# Mutating a minibinder against a Pseudomonas TetR family regulator

The target is a TetR family transcriptional regulator from Pseudomonas: MAFDRTQQLEQALLAVIAAATKMGVSSDALCAEAVGGLMADRNWQWSLSEHKHGAADEIEEALTKYLLAGVAKSPPTYRESPLL

The starting binder is: SLNEEIIEAVLRSTRNFMQDYINYVVREIDPDVDEEEVVERFRRFEEILLRKVPPEIREELRRRFKEILEDVVEEFRELRERVRRERRRRRRQ

The two are predicted to dock like this:
Amino acid sequence: MAFDRTQQLEQALLAVIAAATKMGVSSDALCAEAVGGLMADRNWQWSLSEHKHGAADEIEEALTKYLLAGVAKSPPTYRESPLL
Amino acid sequence: SLNEEIIEAVLRSTRNFMQDYINYVVREIDPDVDEEEVVERFRRFEEILLRKVPPEIREELRRRFKEILEDVVEEFRELRERVRRERRRRRRQ
């Protein structure tokens, strides 16, 4: 099935976003610079201009999935978790 | 509620993403980027988000996104003019 590679790439992108945030990089900032570079045809040797819109969409898809998953895991200290 | 938490997180992330996007593009790539391209990236991000959120909050988010888009466009224009002014002054020195 063709979805295996698509799912693998999405998981890889999500893992990179998660790892970056663990290293202290905002997921919004990371993805915004990646999208900005793609849309401006930065001279990244591997970038292909004909794929920039689709690649930007995929980054935004991953960012929104990452964001919504984070909302589902509300931190306990935020919700009312005072020390006894 | 969870829906209120989703709305707040989505609005905050949308503002942060777009602010970071316009800062990067204007300051490090080209301050003369077409404003319509900025609007198009906002609308794509909005479309993706609205598809993924619970249906019952979509209309409220659409209303809030219109306000954010207005703010983002104003911030883009202000930043662009500031960067253009800074580059003109550097050329004169």

Every structure and binding outcome here comes from prediction, and none from experiment.

## The first helix near target E33 and R42

What happens when the binder's first helix takes the mutation Y24F? Computed binding stays level with the template, the best design so far, which for now is the starting sequence. Either ring rests against target E33 and G36, so the hydroxyl seems to add little. The template keeps Y24.

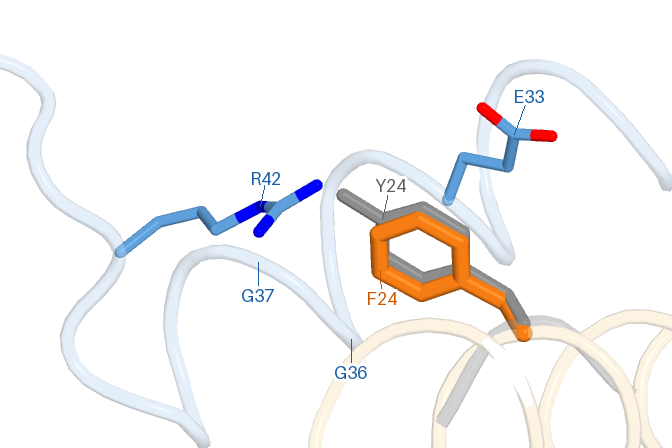
Y24F beside target E33, G36, G37 and R42, with the old side chain in gray, the new one in orange and target residues in blue. Only one of the repeated predictions is pictured each time, with dashes for its possible hydrogen bonds; a bond that most other predictions lack is treated as absent in the text.

What about E28I, a turn further along? This variant is predicted to be about as stable, and it is set aside. The binder's E28 makes a backbone hydrogen bond to target R42, whereas isoleucine only grazes that residue. Binder F45 and K52 also lose touch with target T64 and L68, respectively, at no evident cost.

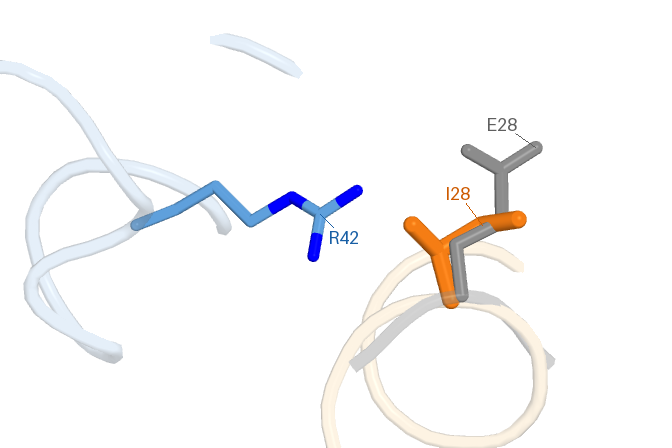
E28I with target R42.

## The second helix and the binder's N-terminus

Does F45Y, which adds a hydroxyl in the second helix, make a difference? Computed binding hardly moves, so F45 stays. The phenylalanine lies against target E60, L63 and T64, and tyrosine keeps E60 and L63. Nearby contacts shuffle, with binder R41 trading target M39 for V35.

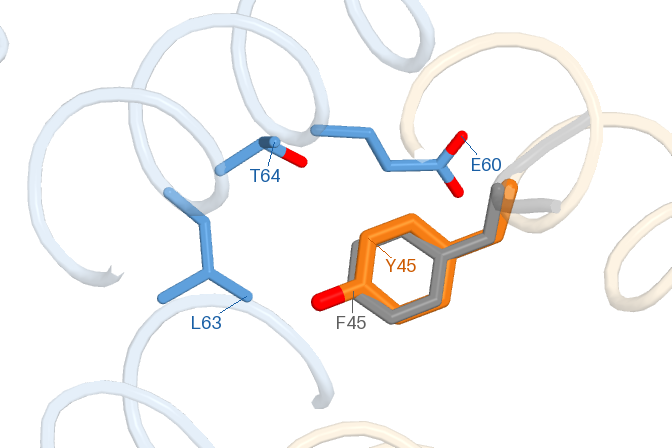
F45Y with target E60, L63 and T64.

How does L2F, at the start of the first helix, fare? Predicted stability is essentially unchanged, and the template retains L2. Leucine only brushes target V71, while the larger ring settles on V71 and A72. Extra hydrophobic contact at this edge apparently counts for little.

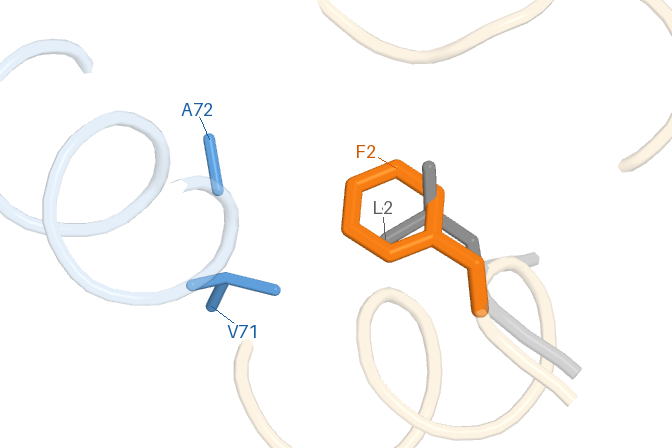
L2F with target V71 and A72.

## The target surface around A29, V35 and E60

What comes of pairing D20W with I29V in the first helix? Computed binding holds steady, and neither mutation is kept. Tryptophan still touches target A29 but gives up the aspartate's hydrogen bond to its backbone. The shorter valine reaches target A40 but no longer R42. Binder Y24 picks up target G37 while the second helix sheds some packing, so gains and losses may cancel.

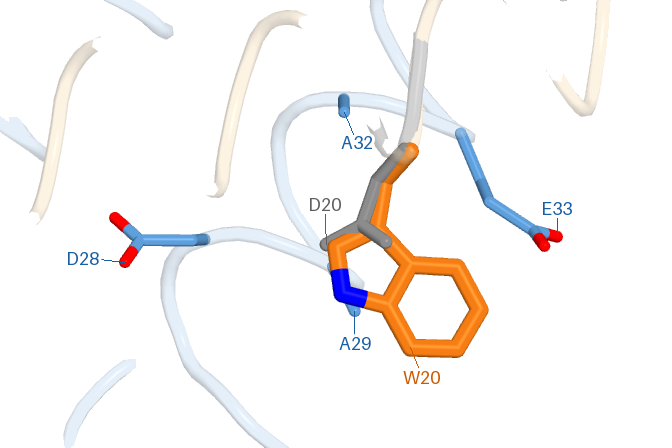
D20W with target D28, A29, A32 and E33.

And Y21F with R41I, one mutation in each helix? Computed binding goes down sharply, and the variant is dropped. In the template, Y21 covers target V35 and G36, while R41 lies against target M39 and forms salt bridges with D57 and E60. The variant cannot be placed reliably on the target, so its contacts are unknown. Removing a positive charge from an acidic patch is a plausible cause, but this pair cannot separate it from the loss of the hydroxyl.

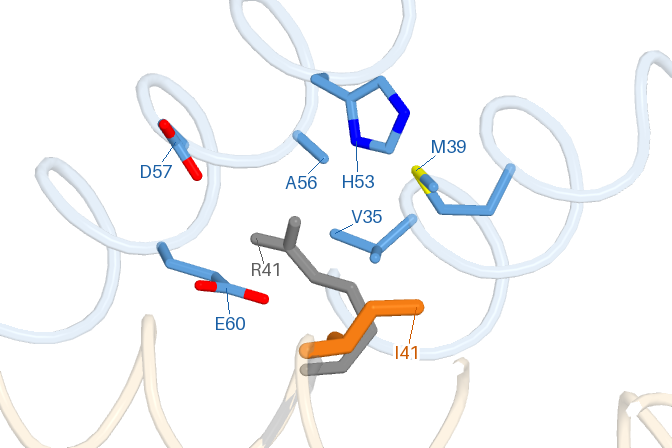
R41I, laid onto the earlier design's pose, with target V35, M39, H53, A56, D57 and E60.

What does a larger ring, F17W, do in the first helix? It is predicted to destabilize the complex, so F17 remains. Phenylalanine nestles among target C31, A32, V35, E60 and L63. Tryptophan exchanges C31 for D28, and new contacts appear elsewhere, including binder R44 and I48 against target D57. This largely nonpolar site probably fits the smaller ring better, and added contacts need not mean a better fit.

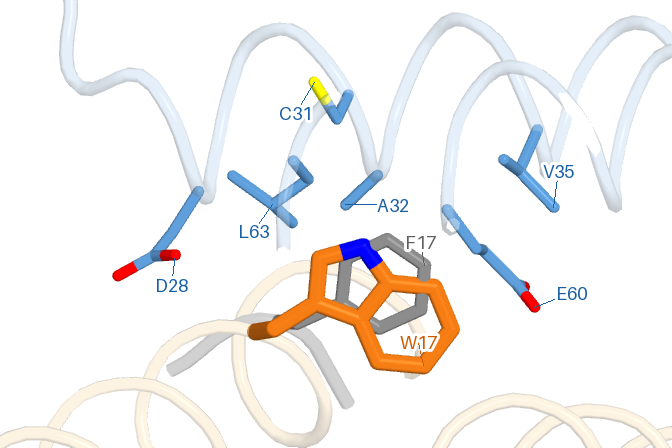
F17W with target D28, C31, A32, V35, E60 and L63.

## Around target D28 and T64

Suppose S13P in the first helix comes with L49V in the second: which way does the prediction move? Computed binding stays about where it is, and the template is unchanged. Proline keeps the contact with target L67 but lacks serine's hydrogen bond to D28, while valine, like leucine, touches target T64. Binder D20 loses its bond to the backbone of target A29 and sits near the like-charged D28. These changes look unfavorable, so the contacts do not explain the tie.

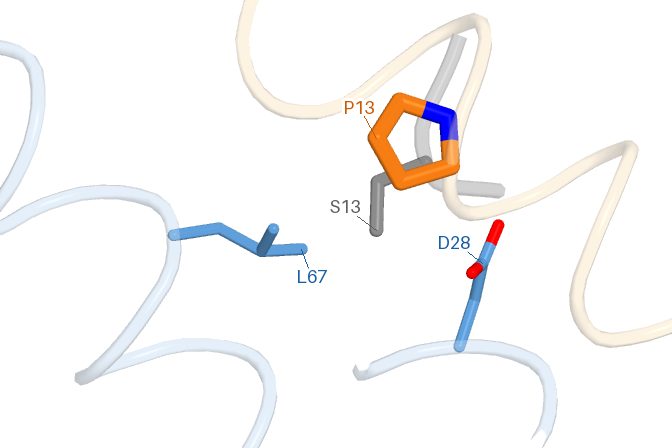
S13P with target D28 and L67.

What if D20H is combined with F45L? Computed binding goes up, and this variant becomes the template. Histidine stays against target A29 without the backbone hydrogen bond, and leucine keeps target E60 while letting go of L63 and T64. Binder K52 gains hydrogen bonds to target T64 and the backbone of E61. Removing a negative charge near target D28 may help, but this comparison cannot credit either mutation alone.

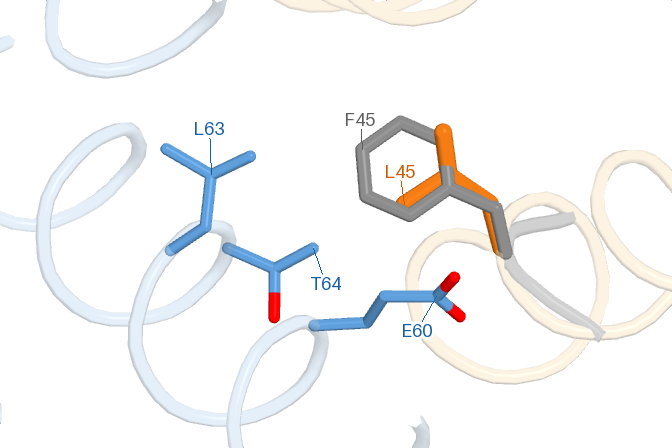
F45L with target E60, L63 and T64.

## Toward the target's C-terminal tail

How does the new template respond to E5L, early in the first helix? The mutation is predicted to leave stability much the same, and it is not adopted. Glutamate skims target V71 and S74, whereas leucine leans on P76. As at binder position 2, a new nonpolar contact at this end brings no clear benefit.

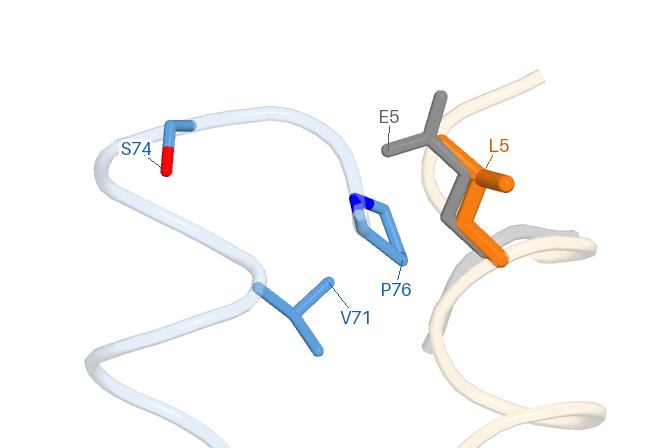
E5L with target V71, S74 and P76.

## The second helix and the loop before it

What follows from L45Y, which returns a ring to this position? Computed binding is about equal, and L45 stays. Tyrosine extends the contact from target E60 to L63 and T64, while binder K52 loses its new hydrogen bonds. Position 45 therefore seems tolerant. This variant differs from the earlier F45Y variant only in carrying H20, an indirect hint that D20H matters to the paired gain.

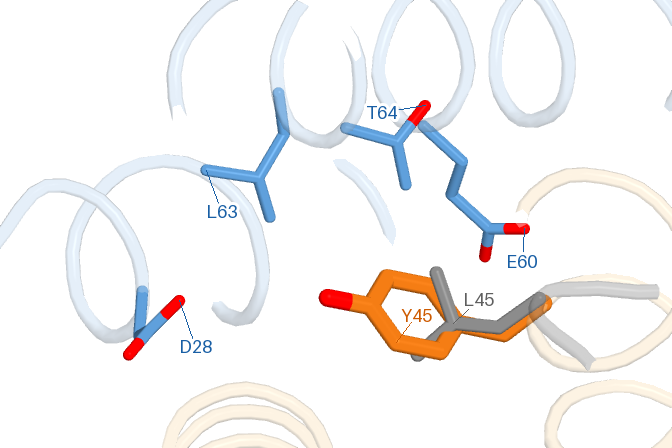
L45Y with target D28, E60, L63 and T64.

What is the effect of reversing a charge with R41D? It is predicted to destabilize the complex greatly, so R41 is retained. The arginine's salt bridges to target D57 and E60 and its contact with M39 vanish, and aspartate finds no lasting partner. A short acidic side chain is probably repelled where a long basic one is attracted. That reading also fits the fall seen with the pair containing R41I.

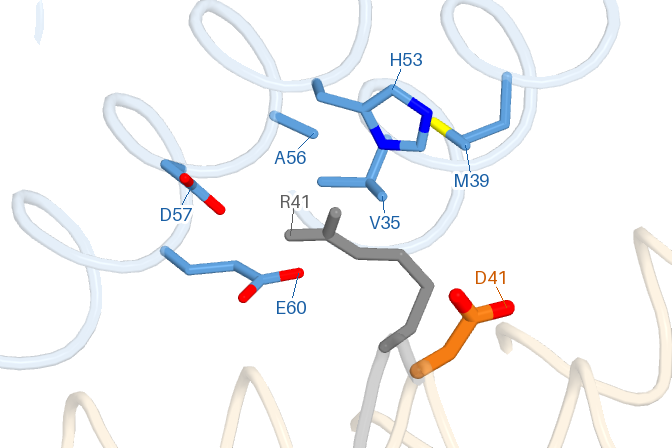
R41D with target V35, M39, H53, A56, D57 and E60.

Do P31D and V33F, both in the binder's loop, change anything? Computed binding shows no real shift, and both are left behind. Position 31 makes no persistent target contact with either side chain, while phenylalanine at 33 reaches target A40, which valine does not. Binder K52 again loses its hydrogen bonds with no net penalty, suggesting that they are dispensable.

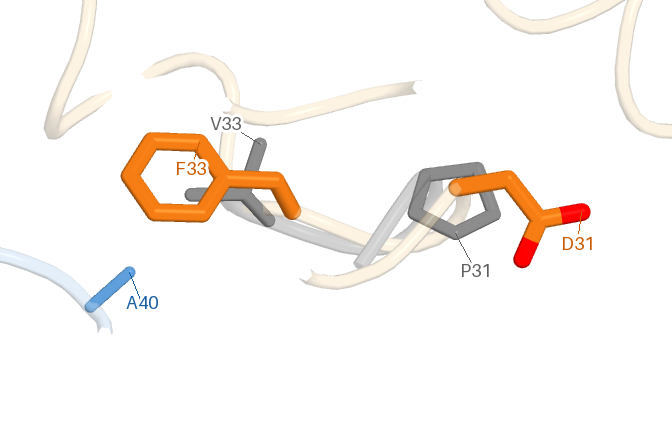
V33F and P31D with target A40.

Where does L49R, in the second helix, lead? It is predicted to stabilize the complex, and it joins the template. Leucine simply rests on target T64, whereas arginine keeps that contact and adds a hydrogen bond to it. Binder H20, Y21 and R41 gain contacts with target D28, A32 and V35, respectively, although binder I48 leaves T64 and K52 loses its hydrogen bonds. A long side chain with a polar tip may suit threonine better than leucine or valine, whose side chains cannot bond to its hydroxyl.

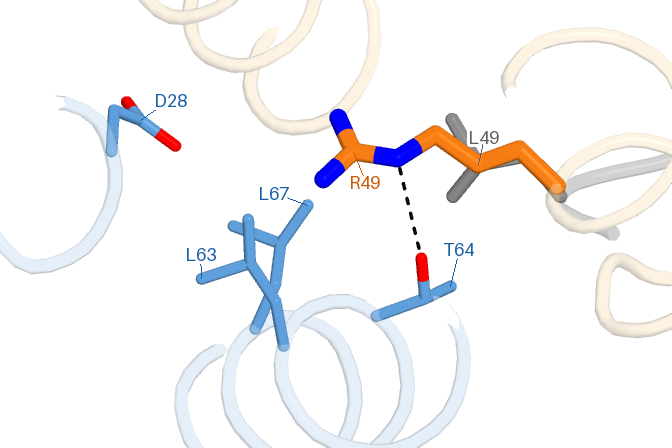
L49R with target D28, L63, T64 and L67.

## The first helix along target D28 to R42

Does Y24F behave the same way in this template? Yes, computed binding is again little changed, and Y24 stays. Here the tyrosine also donates or accepts a hydrogen bond with target R42. Phenylalanine forfeits that bond but still lies on target E33 and G36, so the bond seems to be worth little.

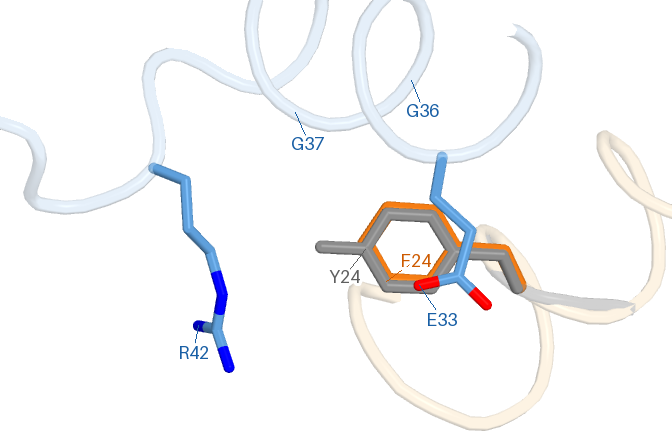
Y24F with target E33, G36, G37 and R42.

And what of N16V together with Y24H? Predicted stability is comparable, and neither is carried forward. Valine touches target D28 as asparagine does, while histidine at 24 keeps target E33 but loses G36 and the bond to R42. Binder H20 also slips off target D28. Both mutated positions appear to allow some variety.

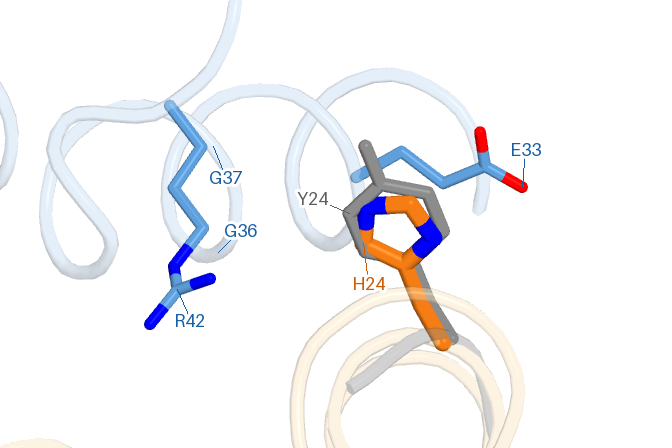
Y24H with target E33, G36, G37 and R42.

## The whole interface

The best design carries D20H, F45L and L49R. Its computed binding is far above that of the start, and its interface is predicted with confidence.

Its sequence is: SLNEEIIEAVLRSTRNFMQHYINYVVREIDPDVDEEEVVERFRRLEEIRLRKVPPEIREELRRRFKEILEDVVEEFRELRERVRRERRRRRRQ

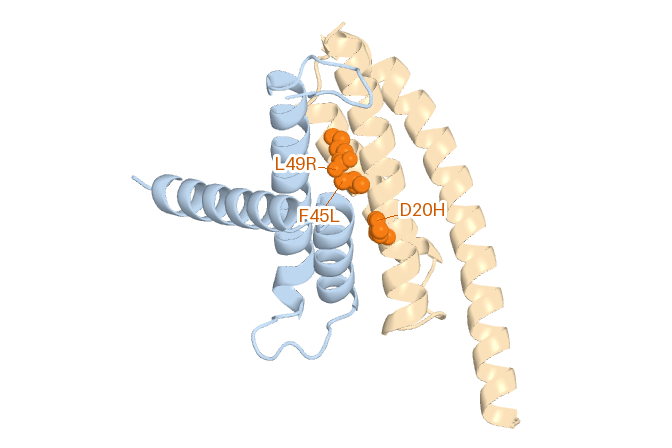
The final complex, with the target in pale blue, the binder in pale orange and side chains that differ from the start as orange spheres.

So what does this target want from a binder? The predictions favor a basic second helix facing the target's acidic stretch. Binder R41, bridging to target D57 and E60, has the strongest support. Binder R44 pairs with target D57, and binder R51 and K52 with target E61, though these positions are untested. At binder position 49, arginine is favored, probably because it both packs against and hydrogen-bonds to target T64.

On the first helix, the predictions favor phenylalanine at 17 for the site around target C31, V35 and L63, with binder Y21 retained over target V35 and G36. Histidine at 20 is favored in combination with leucine or tyrosine at 45. The changes to avoid are removing or reversing the charge at 41 and enlarging 17 to tryptophan, while extra hydrophobic contacts from the binder's N-terminus or loop offer no clear predicted gain.